The starting design was a 71-residue minibinder that lay with one strand and two helices against its target, a SnoaL-like domain-containing protein from Actinomycetes.

Target sequence: MTHKEFFERYLHAGAISRNPDAVAELFAEDGVFEAPLVPEGHRLPRRLAGRAAIRDGIRQYHEGFDVPGTVNVQESKYALHTVDPDMFVAEIDTVFDLPDGQRTTMSFVQIFRLRDGRIARLRDYFGTARA

Starting design: SEEVLKRMGILSVVPTKVKDADGKPMVKVDVTYRNASGEIRTITAILPDVPMTDDTIEEVVLVLAILFQHV

Predicted complex (target, then binder):
């Protein structure tokens, strides 16, 4: 399975289907999810270790998000960078058009480390829009 | 088609033809889905004016999923 195919499975489990059990299943049993830029006290902890913690943390996060505006697909960008067979990086710039005519960009980086076809460690560098 | 949307877990994709500030033809796409707590939510995106075939709808949903992971 290519890194692009794996990334699409991750997107289908999470962002598309919003299925925390399916997301957790993509991780190794002892897999780790980290969100280093999330402020302390945020509803998503900075570190979730093991499938059960990942499932519960992702469920809680998906219940609370909000959309600031319209996603401008043409101005948005993403790239996958293959580092080696067990590691790839997703680099993402999401552009929103706001109701007042302003435009803002949310940028984030996801570092996937794989083991035996599952995620051993995912570091998801995103900031909250409410800074 | 509805079969593609069901496979992707998406409730609806509604395209509307619009124009940008310069008068260029665009498509506004409203994608409705159900979140983990069962609430119905809508994401709105704007993209170039393209035909909304089943393949295009699947690509749009995938691209939105990439861009929209943390919104």
């Amino acid at each position: 399975m290519t890194h692009k195919e794996f990334f699409e499975r991750y997107l289908h489990a999470g962002a598309i289907s919003r299925n925390p059990d399916a997301v957790a299943e993509l991780f190794a049993e002892d897999g780790v999810f980290e969100a280093p830029l999330v402020p302390e006290g945020h509803r998503l902890p900075r570190r979730l270790a093991g499938r059960a913690a990942i499932r519960d943390g992702i469920r809680q996060y998906h219940e609370g998000f909000d959309v600031p505006g319209t996603v401008n697909v043409q101005e948005s960008k993403y790239a996958l960078h293959t580092v080696d067979p067990d590691m790839f990086v997703a680099e993402i710039d999401t552009v929103f058009d706001l109701p007042d005519g302003q435009r803002t960009t949310m940028s984030f980086v996801q570092i996937f480390r794989l083991r035996d076809g599952r995620i051993a460690r995912l570091r998801d560098y995103f900031g909250t829009a409410r800074a | 088609s509805e079969e593609v949307l069901k496979r992707m877990g998406i409730l609806s994709v509604v395209p509307t033809k619009v124009k940008d500030a310069d008068g260029k033809p665009m498509v506004k796409v409203d994608v409705t889905y159900r979140n983990a707590s069962g609430e119905i939510r809508t994401i709105t995106a704007i993209l170039p004016d393209v035909p909304m075939t089943d393949d295009t709808i699947e690509e749009v949903v995938l691209v939105l999923a990439i861009l929209f992971q943390h919104v």

The binder's third strand paired with the target, T44 and I46 making backbone hydrogen bonds to target V71 and V73. On the second helix, I66 sat among target F7, L11, Y78 and I92, and just beyond it H70 hydrogen-bonded to target Y61 and D124. Binder M8, I10, V61 and A65 gathered around target I16.

All structures and effects described here are computed predictions and may not match real binding. Each variant was built on the incumbent, the best design so far, and compared with it.

Substituting A to K at position 65 reduced predicted binding. The alanine had rested against target I16, and with lysine the binder could not be placed reliably. A long, charged side chain probably fits poorly against this nonpolar patch.

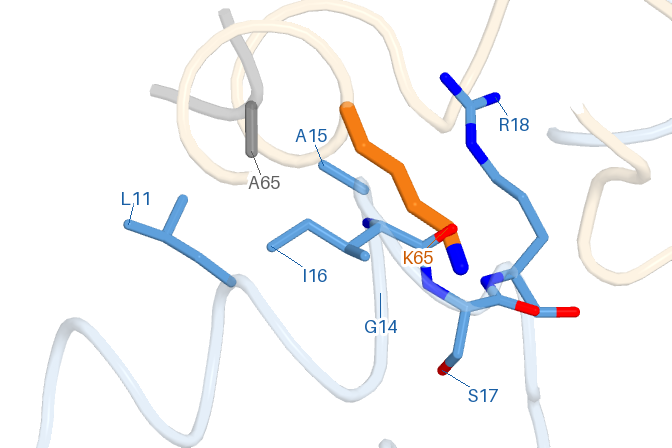
A to K at position 65, overlaid on the earlier pose, with the old side chain gray, the new one orange and target residues including L11, A15 and I16 blue. Each close-up shows one of several predicted models, with close polar atoms joined by dashes; only those that persist from model to model count as bonds in the text.

T to H at position 44, with F to Y at position 68, had a strongly negative predicted effect. T44 had paired with target V71 and touched T70, while F68 lay against target V67. No dependable complex emerged, so disturbed strand packing and a buried hydroxyl both remained possible causes.

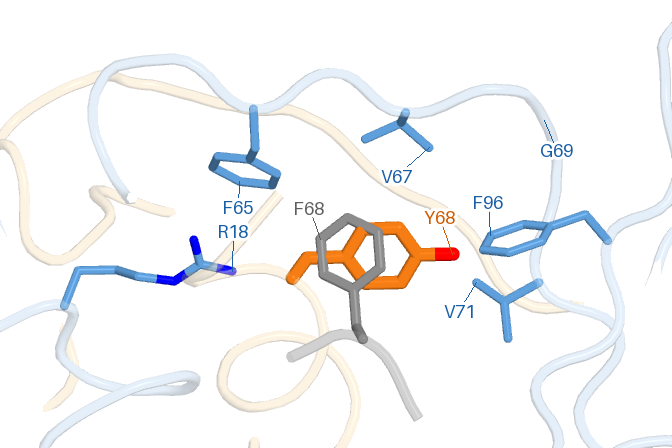
F to Y at position 68, overlaid on the earlier pose near target F65, V67 and F96.

A variant with I to E at position 10 and L to D at position 64 underperformed badly in silico. The original side chains had covered target I16 and V71, respectively. The new arrangement was uncertain, but burying carboxylates against hydrocarbon is generally costly.

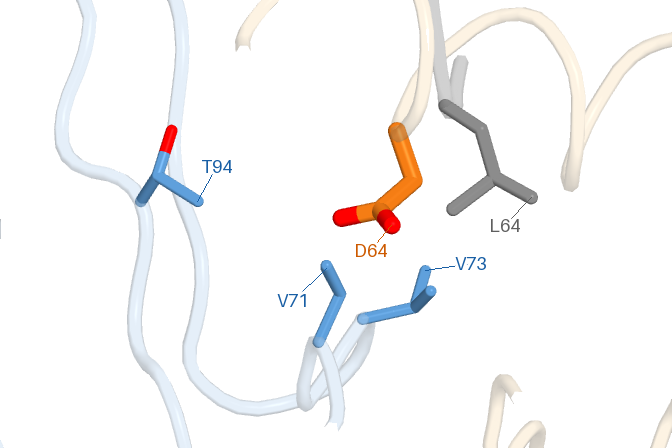
L to D at position 64, overlaid on the earlier pose near target V71, V73 and T94.

M to V at position 8 and G to L at position 9 together were far inferior by the score. M8 had leaned on target I16, which G9 only grazed, and the variant found no convincing placement. Leucine may have crowded the loop, or valine may have lacked methionine's reach.

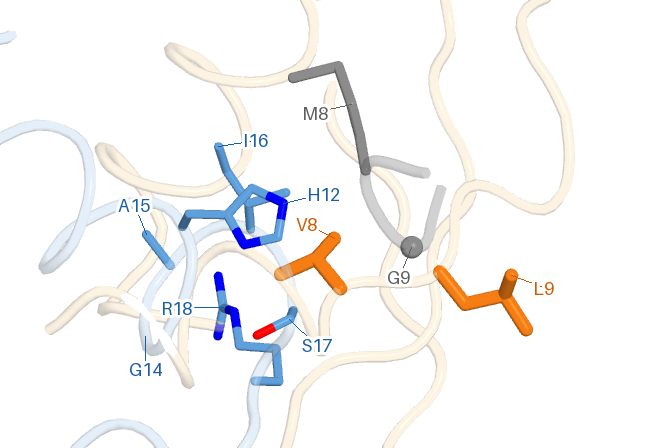
M to V at position 8 and G to L at position 9, overlaid on the earlier pose near target H12 and I16.

With Y to F at position 33, predicted binding was greatly improved. This second-strand ring kept its contact with target R18 and added target F65, which binder R41 now also touched. Binder K24 gained a hydrogen bond to target Q74. Removing the hydroxyl plausibly let the ring settle against a nonpolar neighbour. This variant became the incumbent.

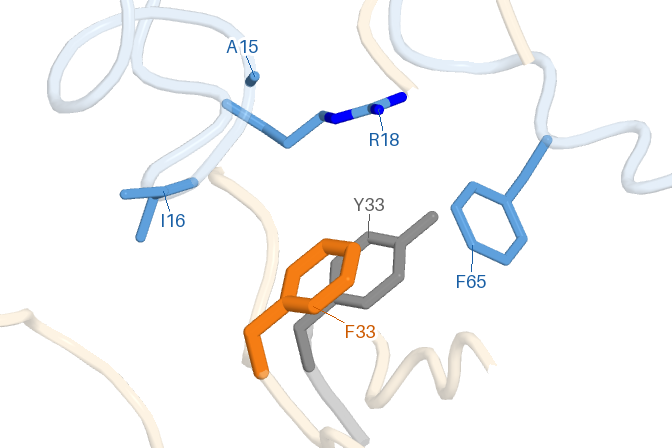
Y to F at position 33, beside target I16, R18 and F65.

N to L at position 35, paired with F to L at position 68, outperformed the incumbent in silico. Position 35 stayed against target R18, while position 68 shifted from target A15 to V71 and F96. Leucine may suit the arginine's hydrocarbon stem, or fit the second site better than a ring. Both substitutions were carried forward, their contributions unseparated.

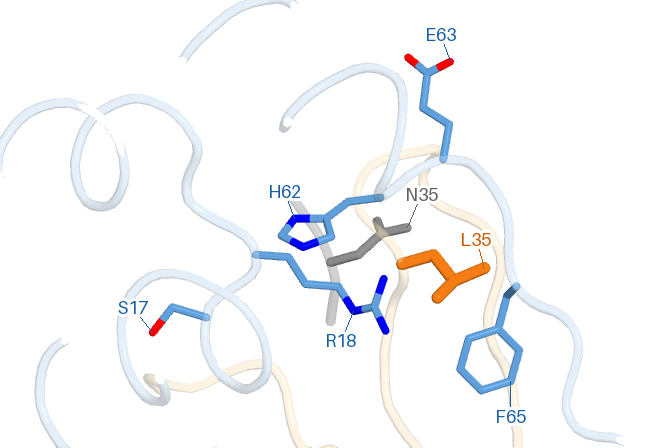
N to L at position 35, beside target S17, R18 and F65.

Combining K to T at position 24 with A to I at position 45 sharply reduced predicted binding. The isoleucine reached target V71 and V73, but position 24 lost its hydrogen bond to target Q74, and binder H70 lost its packing against target Y61.

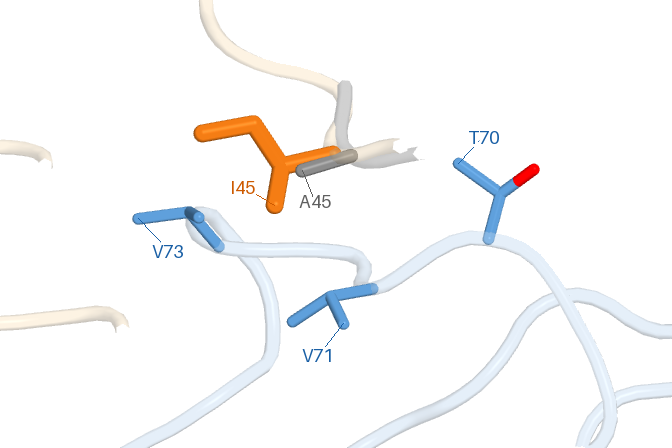
A to I at position 45, beside target T70, V71 and V73.

For A to L at position 45 alone, the predicted effect was negative. Leucine also reached target V71 and V73, which alanine had only skimmed, while binder L64 left target V71 and binder H70 lost packing against target D124. Both variants suggested that bulk on this strand disturbs the seating of the second helix and tail.

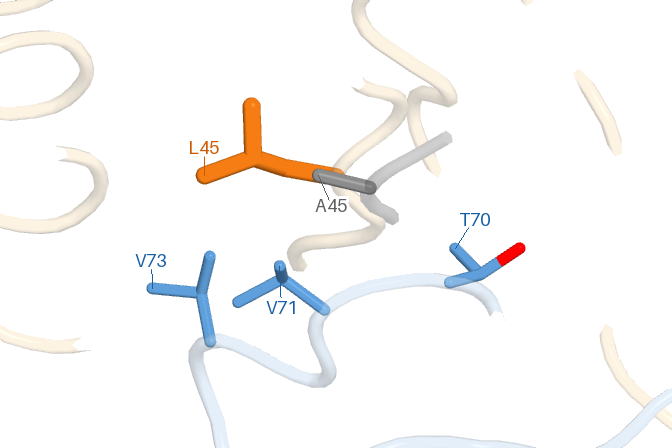
A to L at position 45, beside target T70, V71 and V73.

L to Q at position 35 with V to Q at position 71 was far inferior by the score. L35 had lain along target R18, and the binder's terminal valine against target F65 and V67. No reliable pose was obtained, though polar amides would plausibly serve these nonpolar contacts poorly.

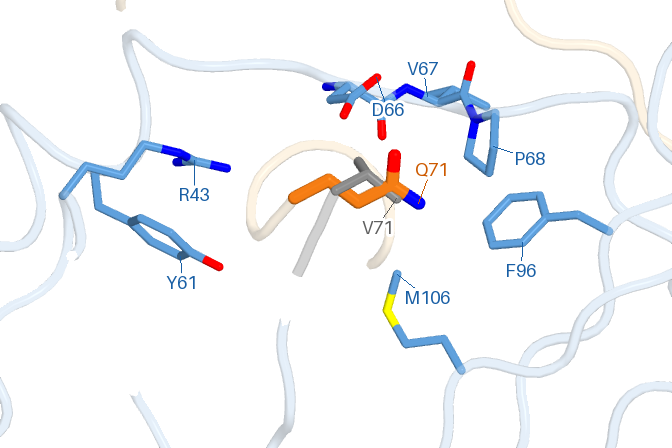
V to Q at position 71, overlaid on the earlier pose near target V67, P68 and F96.

L to A at position 67 improved predicted binding. Leucine had contacted target S76 and T94, with a backbone hydrogen bond to the latter, whereas alanine nestled against target V71, T94 and F96. On the first helix, R7 gained a salt bridge to target E8, and M8 reached target E8 and L11. The smaller side chain may have let the binder reseat, and this variant became the incumbent.

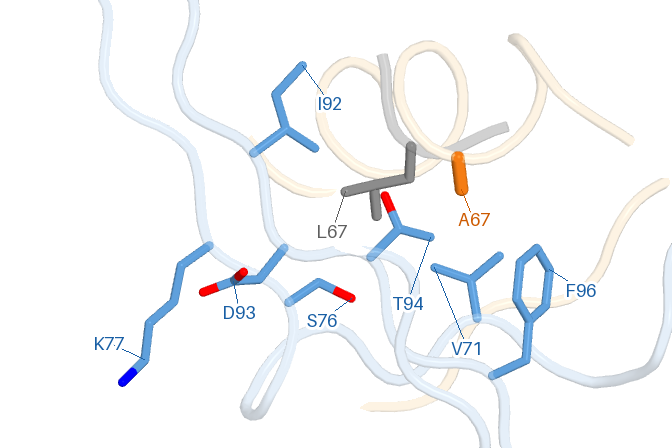
L to A at position 67, beside target V71, S76, T94 and F96.

L to V at position 64 and V to F at position 71 left predicted binding essentially unchanged. V64 met target V71, and the terminal phenylalanine reached target P68 and M106 and made a backbone hydrogen bond to R18. Binder L35 lost its contact with that arginine, perhaps offsetting the gains.

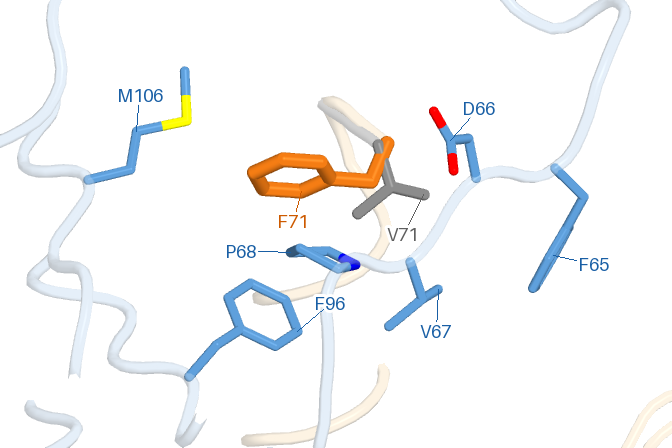
V to F at position 71, beside target V67, P68, F96 and M106.

R to K at position 34, with V to M at position 71, performed about as well as the incumbent in silico. Either basic residue merely brushed target I16 and S17. Methionine retained contact with target V67 and F96, suggesting that the terminus accepts nonpolar side chains of several sizes.

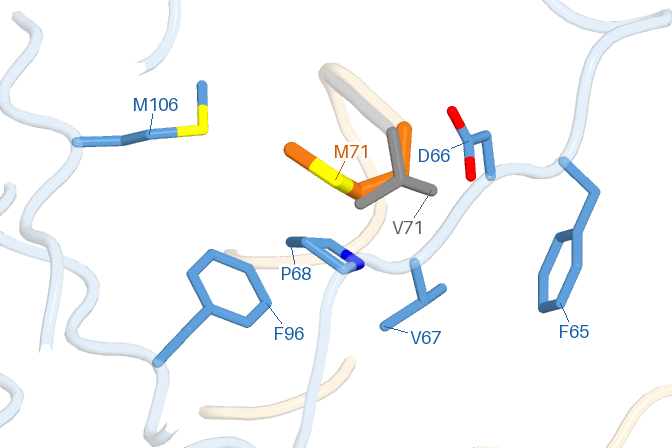
V to M at position 71, beside target D66, V67, P68 and F96.

R to L at position 7 plus L to I at position 62 had a neutral predicted effect. Position 7 traded its salt bridge for a backbone hydrogen bond to target H12, while I62 stayed on target Y78 and added target E8.

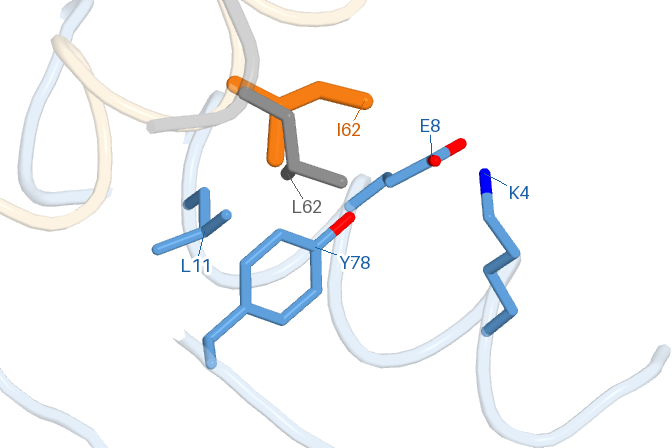
L to I at position 62, beside target E8, L11 and Y78.

R to K at position 7 and I to L at position 66 were roughly level with the incumbent by the score. Lysine held no steady contact, again suggesting that the salt bridge was dispensable. Leucine occupied the same hydrophobic pocket as isoleucine, formed by target F7, L11, Y78 and I92.

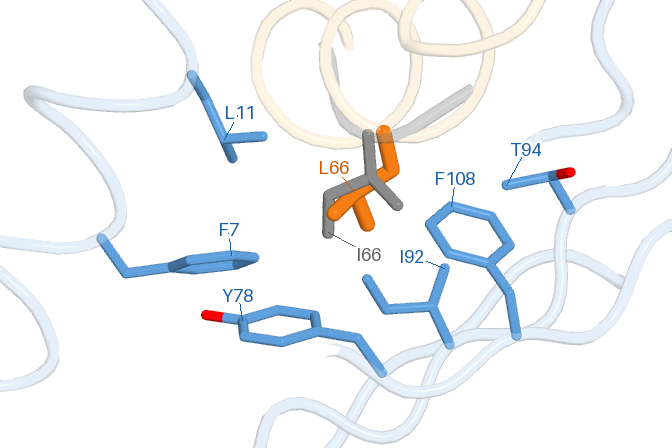
I to L at position 66, beside target F7, L11, Y78 and I92.

After I to F at position 66, predicted binding was about the same. The ring gave up target F7 and extended to S76, K77 and T94, while binder R7 and M8 lost target E8. The pocket seemed to accommodate extra bulk without rewarding it.

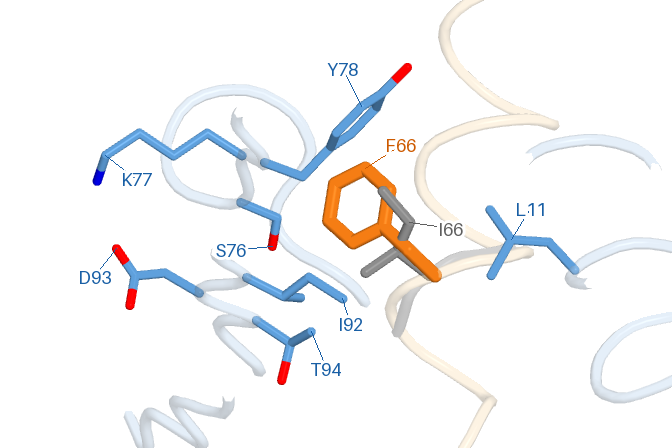
I to F at position 66, beside target L11, S76, Y78 and I92.

A to E at position 36 made little difference in silico. This loop residue kept its backbone hydrogen bond to target S17 and added a hydrogen bond to target N19, which may have done little more than replace bonds to water.

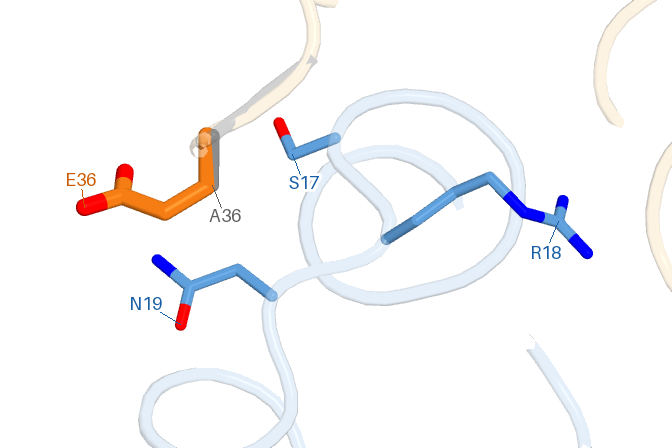
A to E at position 36, beside target S17, R18 and N19.

For E to V at position 59, the predicted effect was negligible. Valine on the second helix gave up a hydrogen bond to target Y78 and only grazed target V73, so that bond probably contributed little. Like the other neutral substitutions, it was not retained.

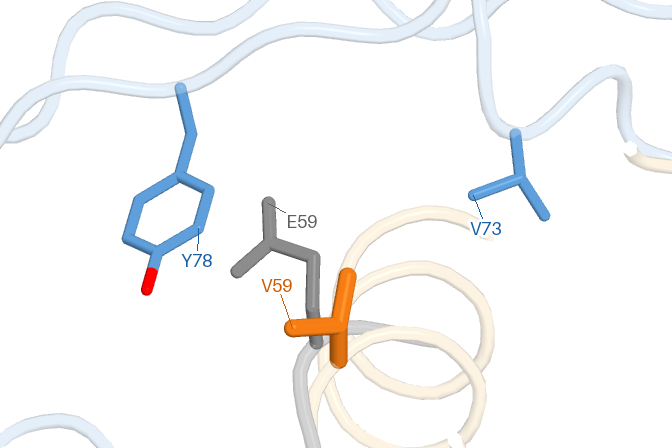
E to V at position 59, beside target V73 and Y78.

V to F at position 4 with I to V at position 43 was superior by the score, and both were kept. Position 4 remained at the fringe of target E8, while V43, on the third strand, held target V67 but lost F65. These contacts did not explain the gain.

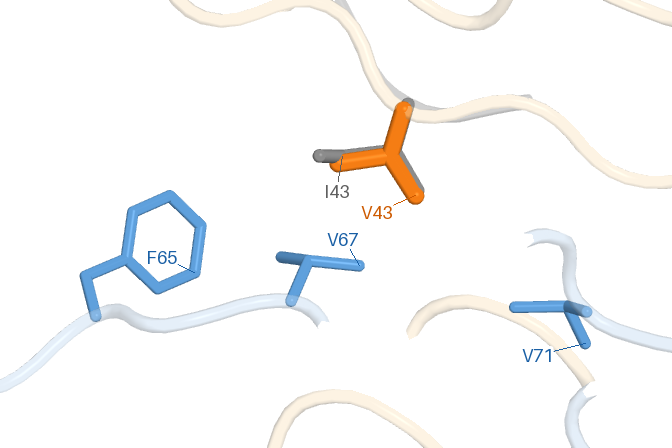
I to V at position 43, beside target F65, V67 and V71.

That variant was the best overall, with predicted binding far improved over the start. It carried F4, F33, L35, V43, A67 and L68.

Final design: SEEFLKRMGILSVVPTKVKDADGKPMVKVDVTFRLASGEIRTVTAILPDVPMTDDTIEEVVLVLAIALQHV

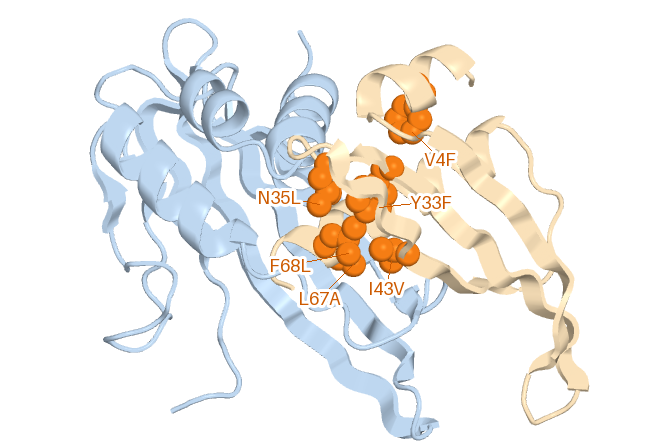
The final complex, with the target pale blue, the binder pale orange and side chains that differ from the start as orange spheres.

The predictions favored a binder that paired its backbone at positions 44 and 46 with target V71 and V73, and filled the pocket around target L11 and Y78 with isoleucine, leucine or phenylalanine at position 66. They preferred phenylalanine to tyrosine at position 33, near target F65, and alanine to the larger residues tried at positions 45, 65 and 67. Leucines at positions 35 and 68 were favored as a pair, as were F4 and V43, and position 71 accepted several nonpolar side chains. Binder Q69 and H70 supplied hydrogen bonds to target Q110, Y61 and D124, but were never varied. The changes to avoid were bulk at position 45, lysine at position 65 and, on the less certain evidence of paired substitutions, charged or polar groups facing target I16, V67 and V71, or reshaping of binder positions 8 and 9.